# Designing an antibody Fv against NrdH-redoxin

The target was NrdH-redoxin, a small archaeal redox protein. Its binding site comprised a largely nonpolar helix face and neighbouring loops bearing both acidic and hydrophobic residues.

Target sequence: MKVRIYTTPRCPKCKILKKFLARKGIQFEELNLEDSDVAAELIMRDVFDLTTPILEIGEKLYLEDDLFNNDELNVEKLERILK

Starting Fv: VH: DVQLQESGPSLVKPSQTLSLTCSVTGDSITSIGWSWIRKFPGNRLEYMGYVNRKGIAGYNPSLKSRISITRDTSKNQYYLDLNSVTTEDTATYYCANILGIYWGQGTLVTVSA VL: DIVLTQSPATLSVTPGNSVSLSCRASQSIVNHLHWYQQKSHESPRLLIKFASESMSGIPSRFSGSGSGTDFTLSINSVETEDFGMYFCQQLKKLPWTFGGGTKLEIK

Residues are numbered sequentially along each chain; those marked heavy or light belong to the antibody, and all others to the target. Every structure and outcome here reflects a computer model's assessment of the interface, not an experiment. Each round mutated the parent sequence, meaning the best design up to that point.

## Round 1

The light chain received N31Y, K93F and L94N. Light Asn31 had hydrogen-bonded to the Glu34 backbone, light Lys93 had grazed Phe48 and Asp49, and light Leu94 had rested against Phe48.

The variant scored far below the parent sequence. It could not be placed reliably on the target, so no contacts explained the drop.

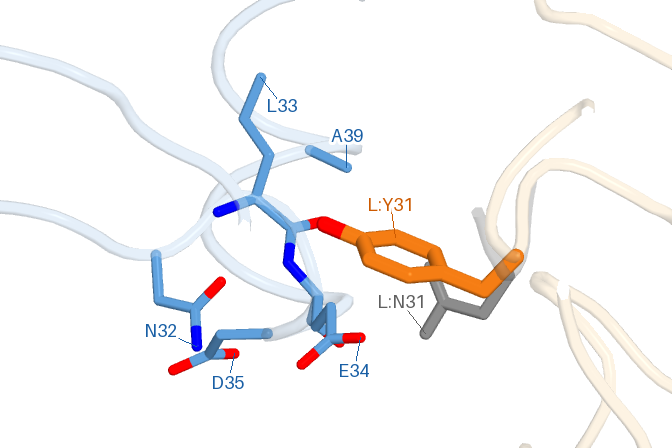
Light N31Y overlaid on the parent's pose, with the old side chain gray, the new one orange and target residues, including Leu33 and Glu34, blue. These views use one predicted model apiece and draw its polar contacts as dashes; the discussion ignores those that don't recur across predictions.

## Round 2

Heavy N52D and R53H altered adjacent residues. Heavy Asn52 had touched Asp46 and Phe48, while heavy Arg53 had formed a salt bridge with Asp46, contacted Arg45 and hydrogen-bonded to the Met44 backbone.

The pair was expected to hurt. Histidine hydrogen-bonded to Asp46 without the salt bridge, and the new aspartate put a negative charge beside that same carboxylate, suggesting repulsion.

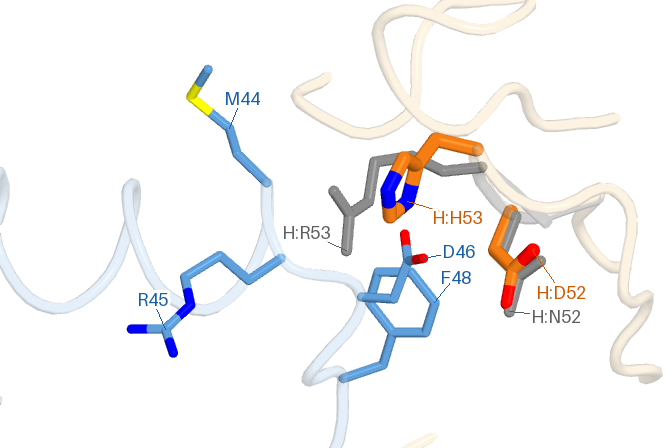
Heavy R53H and N52D beside target Met44, Arg45, Asp46 and Phe48.

## Round 3

Heavy R53T replaced the salt-bridging arginine, and light W96Y replaced a tryptophan that lay against Phe48 and hydrogen-bonded to its backbone.

This design scored above the parent sequence, and both mutations were carried forward. Heavy Thr53 hydrogen-bonded to Asp46 through backbone and side chain, and light Tyr96 preserved both Phe48 interactions. Smaller residues may have met the same polar partners more easily, although heavy Ile98 lost contact with Ile43, and heavy Leu99 with Met44. Neither mutation could be credited alone.

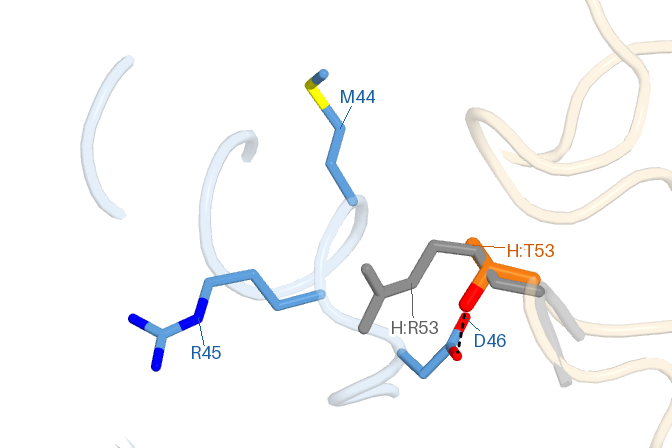
Heavy R53T with target Met44, Arg45 and Asp46.

## Round 4

Heavy L99T changed a contact with Ile43, while light L94I and Y96K changed two contacts with Phe48.

Together they were expected to hurt badly, and no dependable binding geometry emerged. Threonine and lysine may have covered these hydrophobic residues poorly.

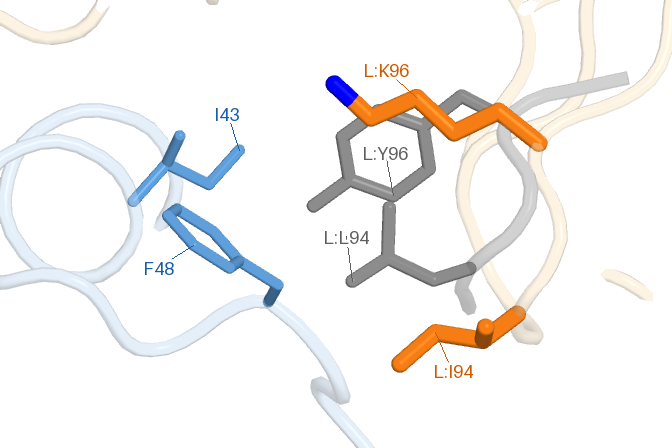
Light Y96K and L94I overlaid on the parent's pose, near target Ile43 and Phe48.

## Round 5

Heavy I98Y and light Y96R replaced two neighbours of Phe48, and light N31D replaced the amide bonded to the Glu34 backbone.

The result scored far below the parent sequence, with its placement uncertain. An acid near Glu34 and a charge against Phe48 were both plausible liabilities.

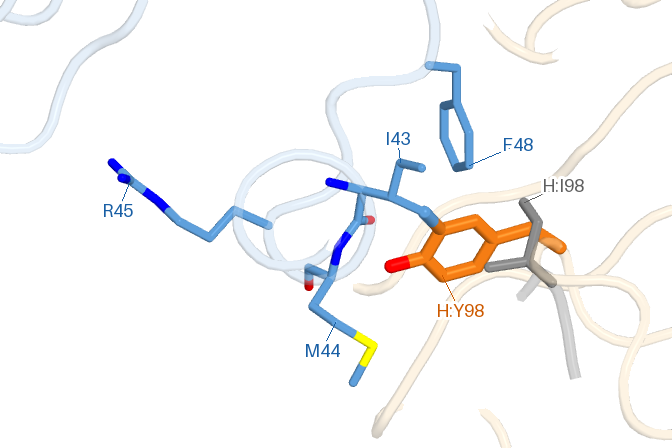
Heavy I98Y among target Ile43, Met44, Arg45 and Phe48.

## Round 6

The heavy chain took Y50F, T53S and I98L. Heavy Tyr50 and heavy Ile98 had both touched Phe48, and heavy Thr53 had engaged Asp46.

These conservative changes were expected to hurt considerably. Phenylalanine still met Phe48, but leucine contacted Ile43 instead. Serine kept only a side-chain hydrogen bond to Asp46. Small differences in branching, the contacts suggested, could disturb the fit.

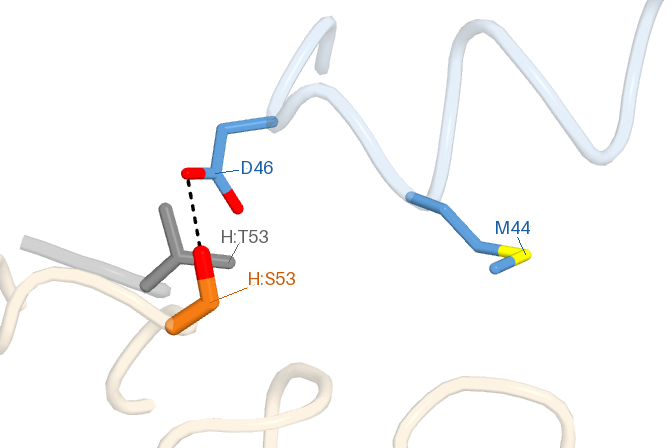
Heavy T53S near target Met44 and Asp46.

## Round 7

Light F50P removed a ring lying across Ser36, Ala39 and Ala40, and light K93M replaced a lysine that only brushed Phe48 and Asp49.

The variant scored far below the parent sequence. Proline reached only Ser36, and light His32 lost its contacts with Leu33 and Ala39. Methionine touched Asp49 and light Lys92 gained a hydrogen bond to Thr51, but these apparently could not offset the reduced helix coverage.

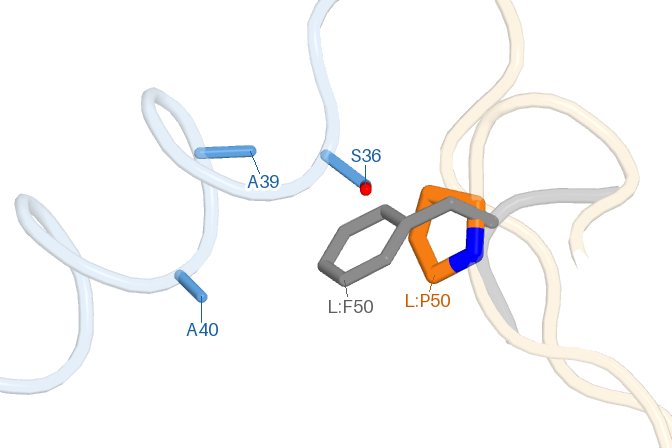
Light F50P facing target Ser36, Ala39 and Ala40.

## Round 8

Heavy T53R restored arginine at the Asp46 contact, heavy L99I reshaped a contact with Ile43, and light L91H replaced a leucine just within reach of Ile43 and Leu50.

The combination was expected to hurt greatly. Without a trustworthy model of the complex, the cause remained unclear.

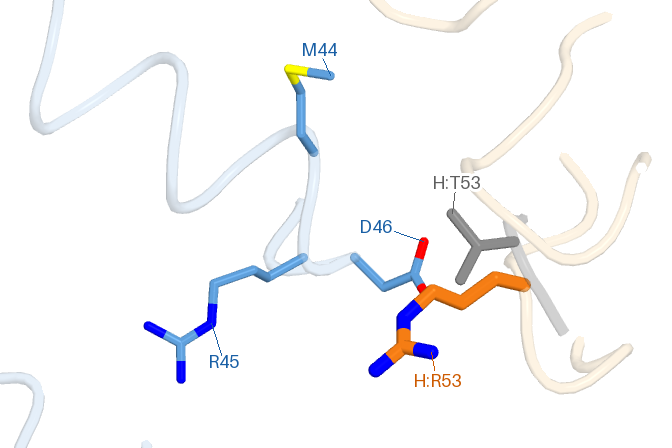
Heavy T53R alongside target Met44, Arg45 and Asp46.

## Round 9

Heavy I32L, at a contact with Met44, accompanied light F50L on the helix face and light L91D at the fringe of Ile43 and Leu50.

This design scored far below the parent sequence and had no well-defined orientation. Losing the ring, or introducing a charge near nonpolar residues, could have contributed.

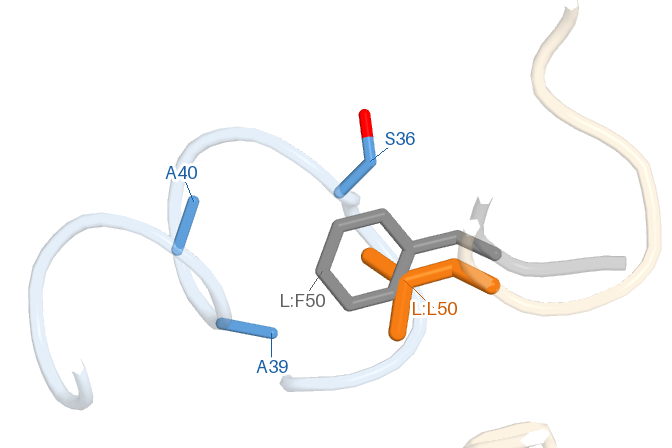
Light F50L overlaid on the parent's pose, beside target Ser36, Ala39 and Ala40.

## Round 10

The heavy chain received S31N, I98L and L99Y. The original residues had, respectively, skimmed Met44, touched Phe48 and leaned on Ile43.

The set was expected to hurt severely, and the interface could not be modelled with confidence. Crowding of the helix by tyrosine was one possibility.

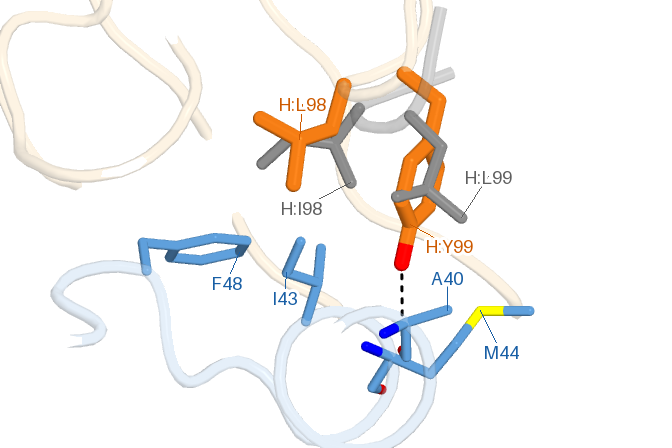
Heavy L99Y and I98L with target Ala40, Ile43, Met44 and Phe48.

## Round 11

Heavy I32H, T53R and L99M changed residues contacting Met44, Asp46 and Ile43, respectively.

The variant scored below the parent sequence. Arginine recovered the Asp46 salt bridge and methionine retained Ile43, but histidine made no stable contact. Light Tyr96 lost its hydrogen bond to Phe48, although light Lys92 and light Leu94 gained bonds to Thr51 and Phe48. The added polar interactions seemingly did not repay the losses.

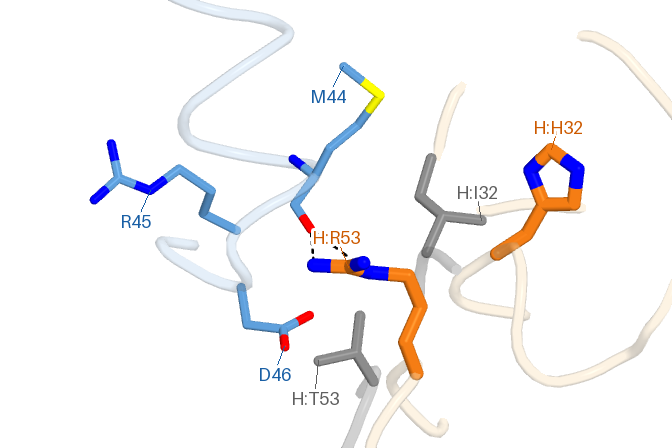
Heavy T53R and I32H near target Met44, Arg45 and Asp46.

## Round 12

The light chain took N31G, H32F and K92L. Light Asn31 had hydrogen-bonded to the Glu34 backbone. Light His32 had bonded to the Leu33 backbone and touched Ala39 and Leu50, while light Lys92 had lain against Leu50, their backbones hydrogen-bonded.

These mutations were expected to help, and all three entered the parent sequence. Glycine made no persistent contact, phenylalanine nestled against Leu33, Ala39 and Leu50, and leucine preserved both Leu50 interactions. Heavy Leu99 also regained Met44, and light Phe50 regained Ile43. Better nonpolar packing probably outweighed the two lost hydrogen bonds, though the individual contributions were not separated.

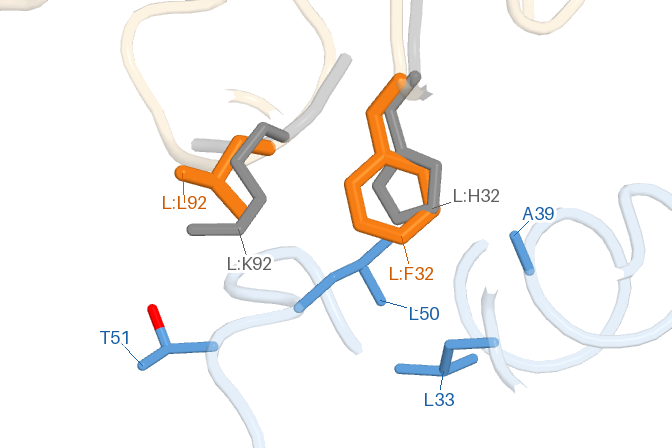
Light H32F and K92L against target Leu33, Ala39, Leu50 and Thr51.

## Round 13

Heavy L99F enlarged a residue now touching Ala40, Ile43 and Met44. Light F32W enlarged the ring against Leu33, Ala39 and Leu50, and light L94G removed a side chain from beside Phe48.

The design scored far below the parent sequence. Both larger residues kept their partners, and tryptophan and glycine hydrogen-bonded to the backbones of Leu33 and Phe48, respectively. However, light Phe50 lost Ala39, Ala40 and Ile43, perhaps displaced by the extra bulk.

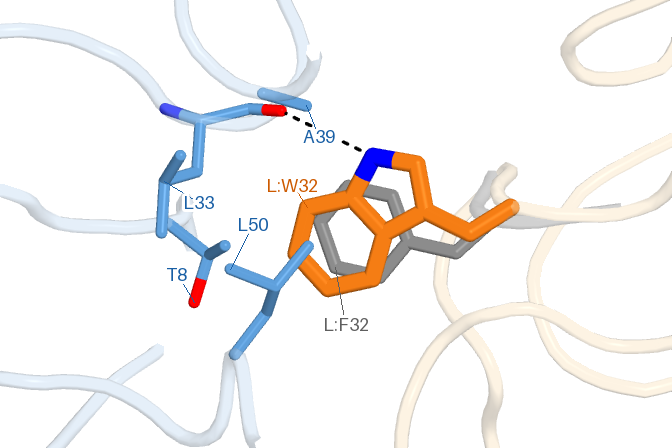
Light F32W among target Thr8, Leu33, Ala39 and Leu50.

## Round 14

Heavy I32F altered the contact with Met44, heavy N52K those with Asp46 and Phe48, and heavy T53R the hydrogen bonding to Asp46.

The trio was expected to hurt substantially. No reliable arrangement was found, so crowding by three larger side chains remained a conjecture.

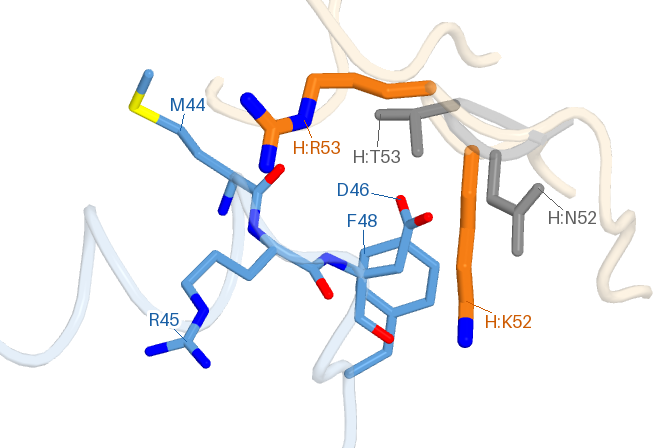
Heavy T53R and N52K overlaid on the parent's pose, near target Met44, Asp46 and Phe48.

## Round 15

Heavy I98F changed a neighbour of Phe48. Light F32I and L92Y changed two neighbours of Leu50, the first also touching Leu33 and Ala39.

The result scored far below the parent sequence. Heavy Phe98 added Ile43 and light Tyr92 added Thr51, but light Ile32 reached only Leu50. Heavy Leu99 lost Ala40 and Met44, and light Leu94 lost Phe48. Redistributing bulk appeared to loosen packing across both chains.

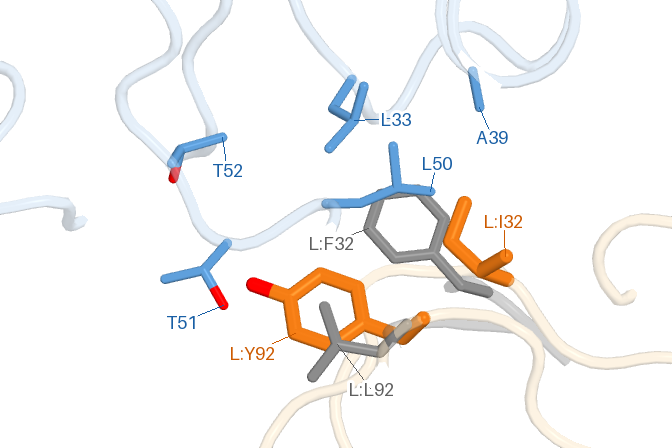
Light L92Y and F32I with target Leu33, Ala39, Leu50 and Thr51.

## Round 16

Heavy T53H and light E53Y replaced the hydrogen-bond partners of Asp46 and Ser36, respectively.

The pair was expected to hurt markedly. Histidine bonded to Asp46 through its side chain but lost the backbone bond, and tyrosine merely touched Ser36. A new bond from heavy Asn52 to Asp46 apparently did not compensate.

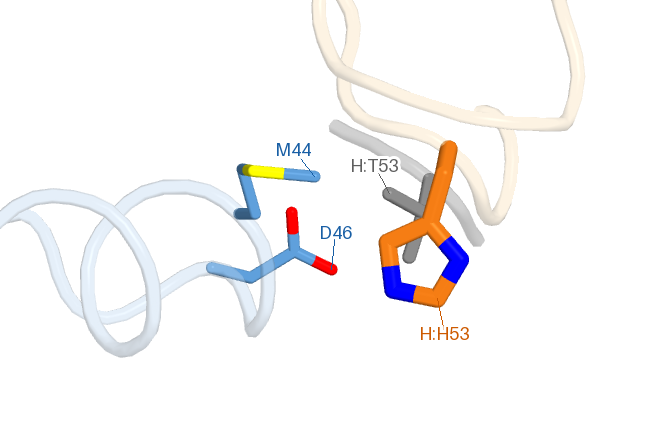
Heavy T53H beside target Met44 and Asp46.

## The final design and its lessons

The best design came from round 12 and scored far above the start, with a confidently predicted interface. It carried heavy R53T and light N31G, H32F, K92L and W96Y.

Final Fv: VH: DVQLQESGPSLVKPSQTLSLTCSVTGDSITSIGWSWIRKFPGNRLEYMGYVNTKGIAGYNPSLKSRISITRDTSKNQYYLDLNSVTTEDTATYYCANILGIYWGQGTLVTVSA VL: DIVLTQSPATLSVTPGNSVSLSCRASQSIVGFLHWYQQKSHESPRLLIKFASESMSGIPSRFSGSGSGTDFTLSINSVETEDFGMYFCQQLLKLPYTFGGGTKLEIK

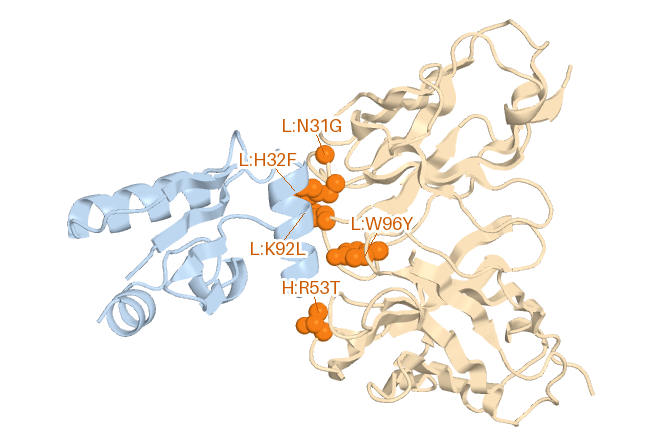
The final complex, with the target pale blue, the antibody pale orange and the mutated side chains shown as orange spheres.

Because mutations always came in groups, preferences at single positions remained inferences. The predictions favored closely fitted nonpolar surfaces: light Phe32 and light Leu92 around Leu50, and the ring of light Phe50 with aliphatic heavy Ile32 and heavy Leu99 along the helix. Target Phe48 was best served by aromatic and branched neighbours, namely heavy Tyr50, heavy Ile98, light Leu94 and light Tyr96, the last also bonding to its backbone.

At Asp46, the favored design used compact, neutral heavy Asn52 and heavy Thr53 and needed no salt bridge, while light Glu53 supplied a hydrogen bond to Ser36. The predictions disfavored combinations that placed an acid beside Asp46, put charges against Phe48, removed the ring at light position 32 or 50, or enlarged several already fitted side chains at once.